# Fitting a nanobody to elongation factor 1-beta

A phenylalanine sits in a loop of elongation factor 1-beta from Thermoprotei, the target here. The strands around its aromatic ring mix small hydrophobic side chains with polar and charged ones.

Target sequence: MVAMGRVVAIVRVLPEDVETPPERIIDAIKRSLPPETYEVLKTRVEPVAFGINAVYVWIAMPEDIEGGTSDLERRLTEAPGVSQIDVVSVSRLIE

Starting nanobody (VHH): QLQLVESGGGLVQPGGSLRLSCEASGFTSSIDISGWYRQAPGKQRELVAYIFSSGNANYADSVKGRFTISRDNAKNTVYLQMNSLRPEDTAIYYCAKLVGFGRSRDKLYWGKGTPVTVSS

Co-folded model of the target and the binder:
């Protein structure tokens, strides 16, 4: 059996509206990502400024995926309730 | 160095208008959140409005329909158009900018403030 390499992308997500609960953003993100490709490992909510809560998401994905994080970023940006995203880091997942 | 410089404050009659500007210099990130706070004498600083780099804007209830925040990315400038001004809008107005978003640490930068007085 050949082990497939994966990476973990940490993505910071900002909501469109301060009144959108972080839980709703997290649900929207999970529904926007094909589970055969992306696995949400962990989430964290952190206050930032202006009454806004950022959502950090740890997402496992194949190391050799075409275009790197481009498809992930597109899907996250298109998720309902998301205003902005930024990829904080990408590192190899040790499994 | 990183600077935020407000301008456009002054004395205005009730019902009047002012346009505040906040020019940012030394910032390299295009992903940010910029906004305005105000502080009246003896009161705590309160949020007025903020705007994402995408242009999506949010307002405090007390200013909705009267104030408009906008940005000109080519000039690194954020504006606050204040219409139908009332005496309770009298305050020092501070520009604020959240930068470093998506990096190891977020930083909130503040301008020096521009005073606005609304009196008859």
């Amino acid at each position: 059996m050949v082990a497939m390499g994966r990476v973990v992308a940490i993505v910071r997500v900002l909501p469109e509206d301060v009144e959108t609960p972080p839980e709703r953003i997290i649900d929207a993100i999970k529904r926007s990502l094909p589970p055969e490709t992306y696995e949400v490992l962990k989430t964290r909510v952190e206050p930032v400024a202006f009454g806004i809560n950022a959502v950090y998401v740890w997402i496992a994905m194949p190391e050799d995926i075409e275009g790197g994080t481009s498809d992930l970023e597109r899907r996250l940006t298109e998720a309902p309730g998301v205003s902005q995203i930024d990829v904080v880091s990408v590192s190899r997942l040790i499994e | 160095q990183l600077q935020l410089v407000e301008s456009g404050g002054g004395l205005v009659q009730p019902g009047g208008s002012l346009r505040l500007s906040c020019e940012a210099s030394g910032f390299t990130s295009s992903i940010d959140i910029s906004g305005w706070y105000r502080q009246a004498p003896g009161k705590q600083r309160e949020l007025v409005a903020y705007i994402f780099s995408s242009g999506n804007a949010n307002y405090a209830d007390s200013v909705k329909g009267r104030f408009t925040i906008s940005r000109d990315n080519a000039k690194n400038t954020v504006y606050l158009q204040m219409n139908s001004l009332r005496p309770e809008d009298t305050a020092i107005y501070y520009c604020a900018k959240l930068v470093g978003f998506g990096r190891s640490r977020d930083k909130l930068y503040w301008g020096k403030g521009t005073p606005v007085t609304v009196s008859s």

All structures and binding effects described here come from computational prediction, and none from a laboratory measurement. Each candidate makes substitutions in the reference, the best nanobody so far, and is compared with it. Numbering is sequential along each chain, and residues belong to the nanobody unless marked as the target's.

## 1. Ser54→Asn, Arg103→Ser and Arg105→Glu

These substitutions alter the binding loop CDR2 and remove two positive charges from CDR3. The starting nanobody has no reliable placement on the target, so its contacts are unknown. The combination is predicted to be neutral, and the reference stays. Asn54 and Ser103 only graze target Ser83 and Val88, respectively, while Glu105 finds no lasting partner.

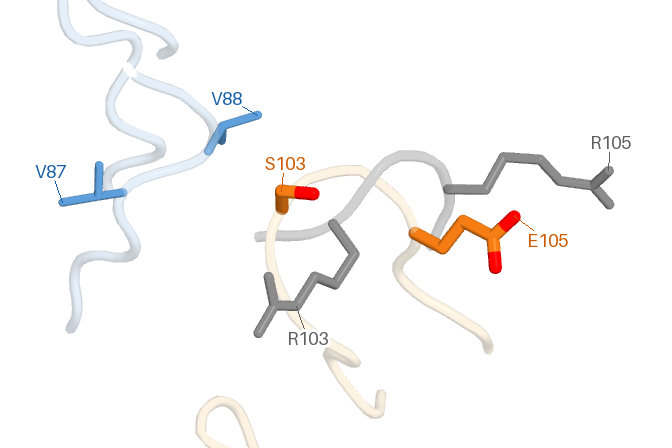
Arg103→Ser and Arg105→Glu with target Val87 and Val88, showing old side chains in gray, new ones in orange and target residues in blue. Here and below, any dashes link polar atoms that lie close in one sampled model; only those that persist from model to model count as bonds in the text.

## 2. Ser54→Asn and Asp106→Leu

The same CDR2 substitution now accompanies an acidic-to-hydrophobic swap in CDR3, again with no earlier contacts to compare. Predicted binding is stronger, and this becomes the reference. Leu106 rests against target Arg12 and Val48, while Asn54 brushes target Ser83. Leucine plausibly suits the valine and the arginine's hydrocarbon stem, although its effect is not isolated.

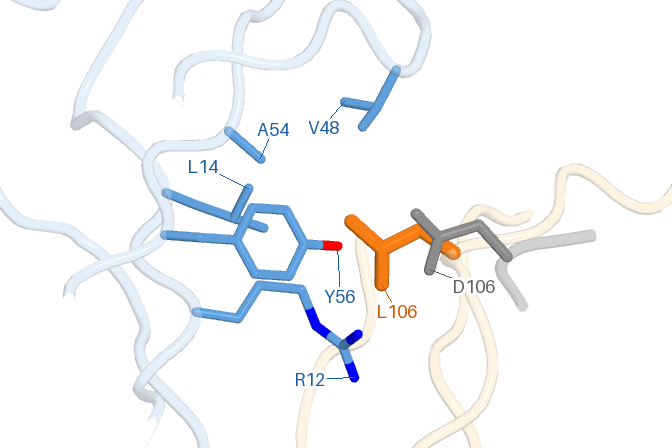
Asp106→Leu with target Arg12, Leu14 and Val48.

## 3. Arg105→Glu and Leu106→Asp

Arg105 forms a salt bridge with target Glu46 while lying near the like charge of target Arg44, and Leu106 covers target Arg12 and Val48. Making both acidic is predicted to weaken binding. The nanobody loses its defined placement, perhaps because hydrophobic contact disappears as an attraction to target Glu46 turns into repulsion.

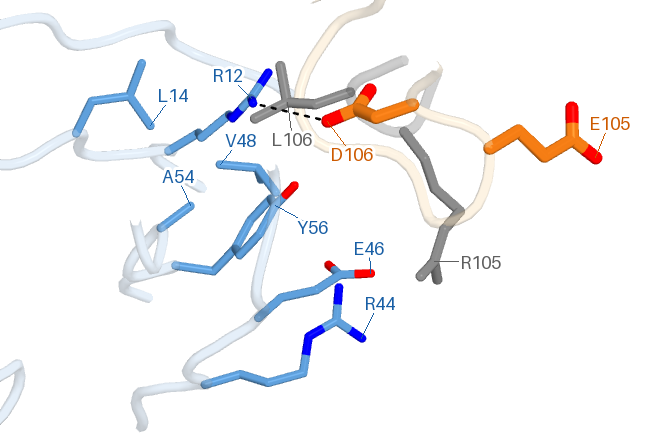
Arg105→Glu and Leu106→Asp with target Arg12, Arg44, Glu46 and Val48.

## 4. Tyr50→Ser, Leu98→His and Ser104→Phe

Tyr50 in CDR2 lies against target Val18, Ile52 and Phe50, the loop phenylalanine. In CDR3, Leu98 meets target Val48 and Ala49, and the Ser104 backbone hydrogen-bonds to target Arg12. Predicted affinity falls, and no dependable arrangement emerges. Polar replacements probably suit this hydrophobic patch poorly, though the bulk of Phe104 may also matter.

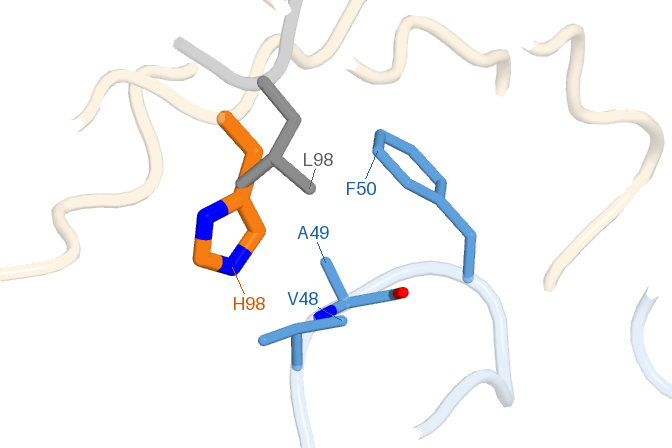
Leu98→His with target Val48, Ala49 and Phe50.

## 5. Ile31→Leu, Gly35→Glu and Tyr50→Arg

In CDR1, Ile31 contacts target Arg12, Leu14, Ile85 and Asp86, and Gly35 skims target Phe50. Tyr50 covers target Val18, Phe50 and Ile52. The candidate is inferior by the score.

Leu31 meets target Leu14 and Gln84, Glu35 makes only faint contact, and Arg50 touches target Ile52 and bonds to the backbone of target Phe50. Other hydrogen bonds appear, but Ile33 and Ala96 lose hold of the target's ring. Polar bonds seem a poor trade for that packing.

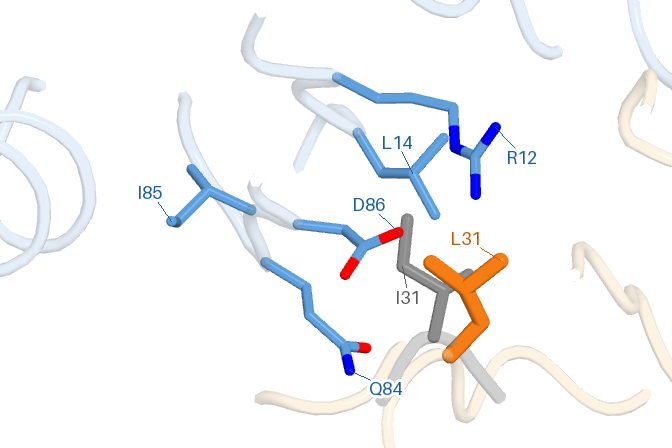
Ile31→Leu with target Arg12, Leu14, Gln84, Ile85 and Asp86.

## 6. Ile33→Val and Ser53→Leu

Ile33 in CDR1 touches target Leu14 and Phe50, and Ser53 in CDR2 hydrogen-bonds to target Gln84. The pair is predicted to be beneficial and is carried forward. Val33 sits against target Phe50 and Ile52, and Leu53 against target Gln84. Ile31 also reaches that glutamine, leaving target Arg12. The smaller valine may let CDR1 settle differently, but either substitution could be responsible.

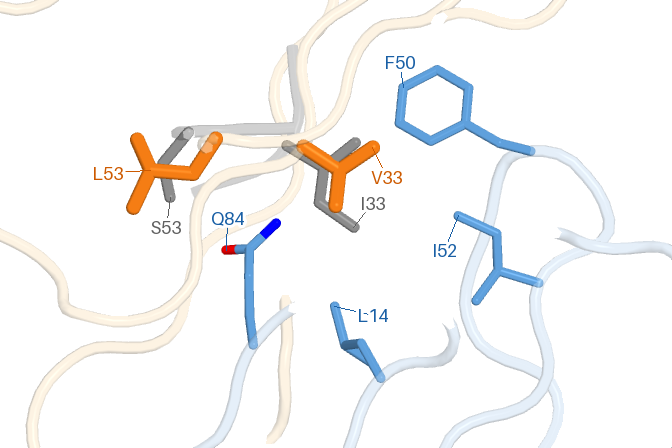
Ile33→Val and Ser53→Leu with target Leu14, Phe50, Ile52 and Gln84.

## 7. Ser30→Thr and Ile31→Pro

Ser30 lightly touches the target strand from Gln84 to Asp86, while Ile31 presses against that stretch and target Leu14. Predicted binding is weaker. Thr30 just reaches target Asp86, and Pro31 keeps only a glancing contact with target Gln84. Isoleucine's shape appears to fit here better than either proline's or leucine's.

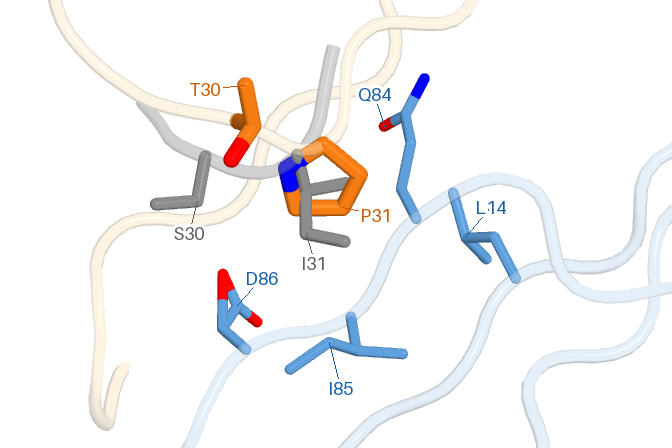
Ser30→Thr and Ile31→Pro with target Leu14, Gln84, Ile85 and Asp86.

## 8. Phe52→Asp, Asn56→His and Phe101→Ser

In CDR2, Phe52 lies against target Pro15, Glu16, Ile52 and Ser83, and Asn56 grazes target Glu16. Phe101 in CDR3 has no stable partner. Predicted affinity rises, and all three substitutions enter the reference.

Asp52 hydrogen-bonds to target Ser83, His56 rests on target Glu16 and bonds to its backbone, and Ser101 brushes target Arg12. Ser30 gains a bond to target Asp86, and Asn54 one to the backbone of target Ser83. This polar edge may prefer hydrogen-bonding partners to a large hydrophobic ring.

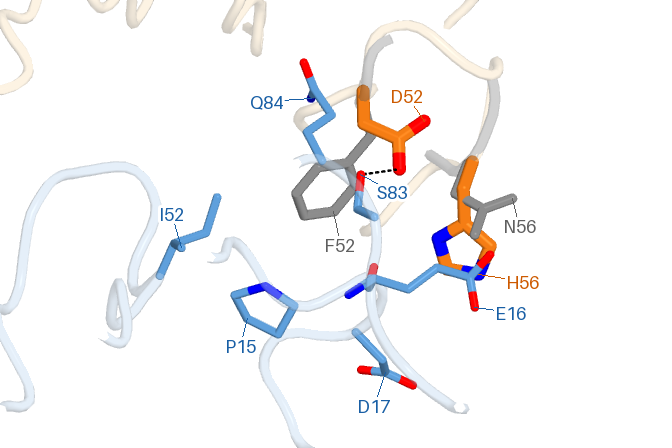
Phe52→Asp and Asn56→His with target Pro15, Glu16, Ile52 and Ser83.

## 9. Leu53→Thr and His56→Val

Leu53 now only skims target Gln84, whereas His56 holds target Glu16 through packing and a hydrogen bond. The substitutions are predicted to be strongly deleterious. Thr53 bonds to target Gln84, but Val56 makes no lasting contact. Valine is shorter and its side chain cannot hydrogen-bond, which likely contributes.

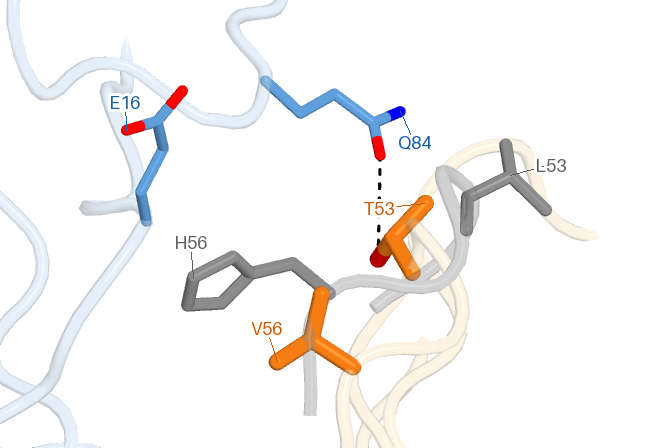
Leu53→Thr and His56→Val with target Glu16 and Gln84.

## 10. Asp52→Lys and Leu98→His

Asp52 bonds to target Ser83, and Leu98 spans target Val48, Ala49 and Phe50. Predicted affinity falls sharply, leaving the nanobody's position uncertain. Lysine cannot accept a hydrogen bond as aspartate does, and histidine again brings polarity to a hydrophobic patch. Either could explain the loss.

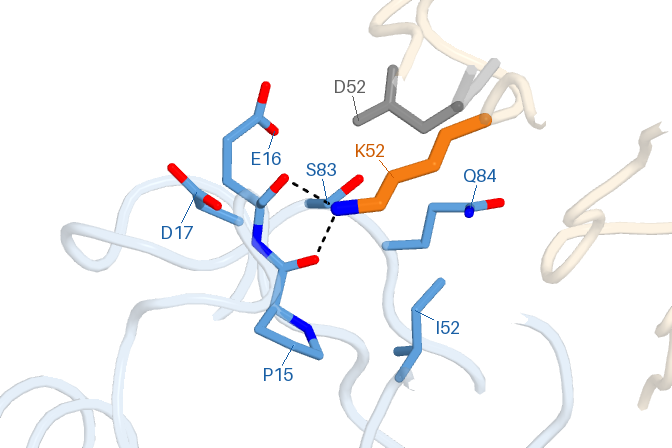
Asp52→Lys with target Glu16, Asp17, Ser83 and Gln84.

## 11. Asp52→Ser and Arg103→Tyr

Asp52 hydrogen-bonds to target Ser83, while Arg103 makes marginal contact with target Val88 and Ser89. Predicted binding is about the same, so the reference is unchanged. Ser52 only brushes target Ser83 and Gln84, and Tyr103 leans on target Ser89. A small polar residue may suffice at position 52, or the tyrosine may offset a loss.

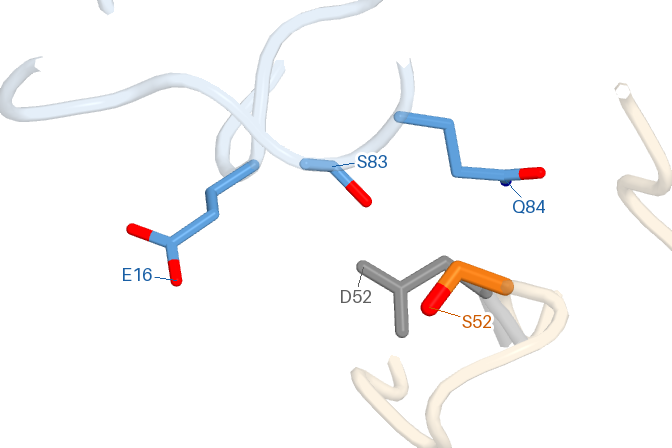
Asp52→Ser with target Glu16, Ser83 and Gln84.

## 12. Ser34→Ala and Ala96→Asp

Both positions lie by target Phe50: Ser34 in CDR1 grazes it, and Ala96 in CDR3 sits against it. This candidate is far inferior by the score and cannot be placed reliably. Burying a charge beside a hydrophobic ring is costly, making Asp96 the likelier cause.

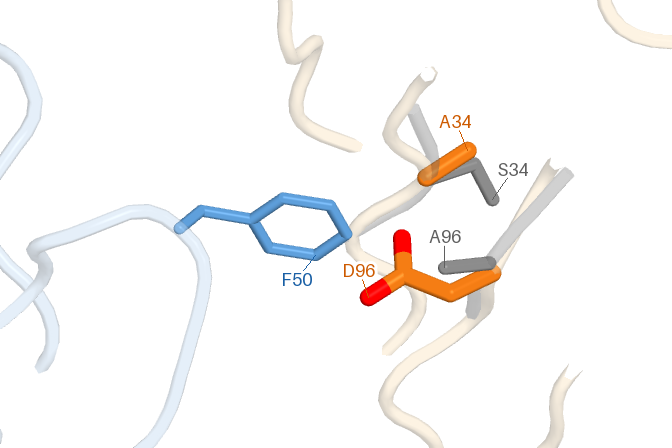
Ser34→Ala and Ala96→Asp with target Phe50, the variant overlaid on the earlier design's pose.

## 13. Asn58→Tyr and Ser104→Tyr

Asn58 in CDR2 bonds to the backbone of target Glu16, and Ser104 uses its own backbone to bond to target Arg12. Predicted binding is much weaker.

Tyr58 and Tyr104 instead contact target Val18 and Val88, respectively, and the Arg105 backbone takes over the bond to target Arg12. Ile31 leaves target Ile85, while Asp32 and Asp52 lose their bonds to target Gln84 and Ser83. The bulky rings seem to shift the nanobody away from that strand.

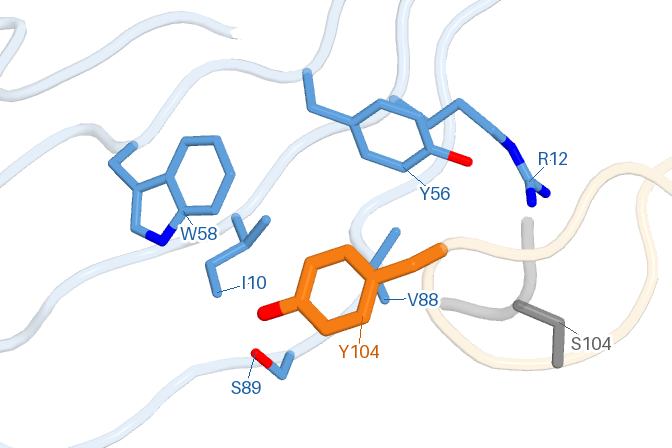
Ser104→Tyr with target Arg12, Val88 and Ser89, the old binder overlaid on the new pose.

## 14. Asn54→Trp and Leu108→Tyr

Asn54 bonds to the backbone of target Ser83, and Leu108 in CDR3 covers target Ala49 and Phe50. Enlarging both is predicted to weaken binding greatly. The new residues keep those contacts, but Ser30 loses its bond to target Asp86 and Ile31 slips off target Gln84. Local contacts do not explain the drop, though extra bulk may displace CDR1.

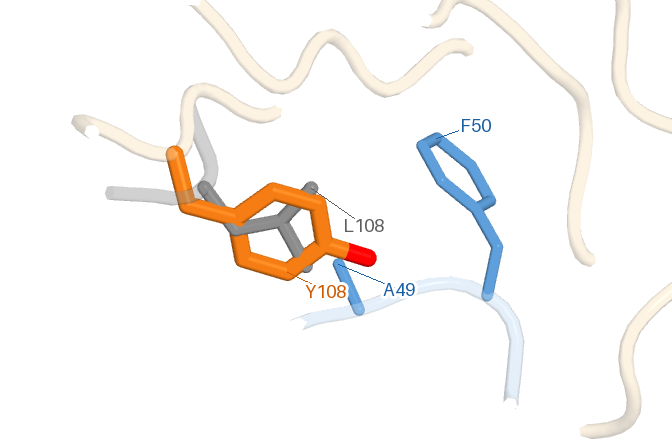
Leu108→Tyr with target Ala49 and Phe50.

## 15. Asn54→His and Ala96→Leu

Asn54 holds the backbone of target Ser83, and Ala96 abuts target Phe50. The pair is predicted to be deleterious. Both replacements preserve these contacts, yet Leu98 and Leu108 lose touch with the phenylalanine. Leu96 probably crowds them out. Together with candidate 12, this suggests that position 96 should be small as well as uncharged.

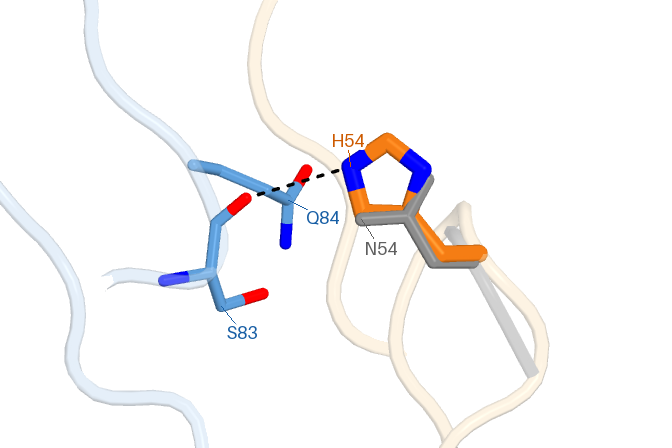
Asn54→His with target Ser83 and Gln84.

## 16. Arg103→Ser and Arg105→Pro

Arg103 skims target Val88 and Ser89, and Arg105 forms a salt bridge with target Glu46. The candidate is superior by the score and becomes the reference. Ser103 and Pro105 only graze target Val88 and Arg12, respectively. The salt bridge is gone, as is Tyr50's contact with target Val18, so contacts do not explain the gain. Proline may stiffen CDR3 in a useful shape.

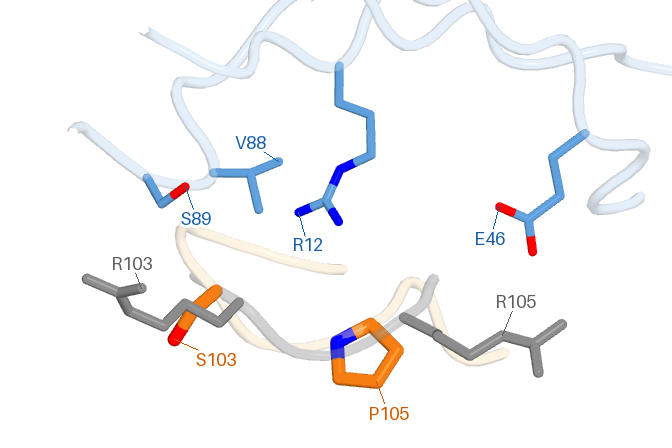
Arg103→Ser and Arg105→Pro with target Arg12, Glu46, Val88 and Ser89.

## 17. Asp32→Gly, Lys97→Asp and Ser101→Phe

The Asp32 backbone in CDR1 bonds to target Gln84. In CDR3, Lys97 brushes target Phe50, and Ser101 lightly touches target Arg12 and Asp86. Predicted affinity falls steeply.

Gly32 and Asp97 have no steady partners, and Phe101 remains peripheral. Ser103 settles against target Val88, but Ser30 and Ile31 lose contacts along target Gln84 to Asp86. Glycine may loosen CDR1, although the charge reversal or added ring could also contribute.

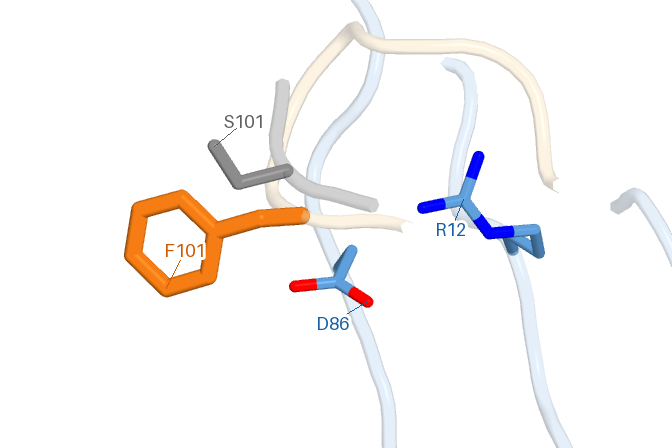
Ser101→Phe with target Arg12 and Asp86.

## What this target wants from a binder

The best design is candidate 16, which also carries the substitutions of candidates 2, 6 and 8. Its predicted binding is far stronger than the starting nanobody's, and its interface is modelled with confidence.

Final sequence: QLQLVESGGGLVQPGGSLRLSCEASGFTSSIDVSGWYRQAPGKQRELVAYIDLNGHANYADSVKGRFTISRDNAKNTVYLQMNSLRPEDTAIYYCAKLVGSGSSPLKLYWGKGTPVTVSS

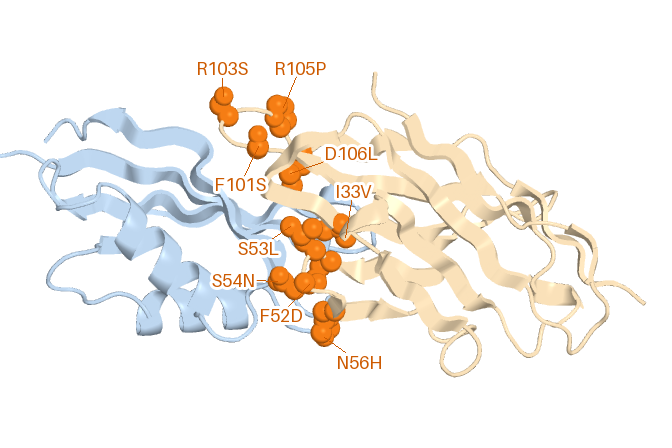
The final complex, with the target in pale blue, the binder in pale orange and side chains that differ from the start as orange spheres.

The predictions favor a hydrophobic cradle for target Phe50, built from Val33, Tyr50, a small Ala96, Leu98 and Leu108, plus framework residues Tyr37 and Leu47. Leu106 extends the nonpolar surface over target Val48 and Arg12.

Around this core, they favor close packing and well-placed hydrogen bonds. The branched Ile31 fits against target Leu14 and the Gln84 to Asp86 strand, supported by Leu53 and by bonds from Ser30 and the Asp32 backbone. Compact polar residues at 52 and 54 face target Ser83, while His56 and Asn58 bond to the backbone of target Glu16. The backbones of Gly102 and Ser104 hold target Arg12, whereas position 103 tolerates varied side chains.

Because substitutions come in groups, individual preferences remain inferences. Still, the predictions disfavor new charge or polarity around target Phe50 and Val48, extra bulk at 96, large aromatics at 54, 58, 104 and 108, and proline at 31 or glycine at 32. Above all, they favor keeping the cradle and the CDR1 strand contacts intact over adding contacts that disturb them.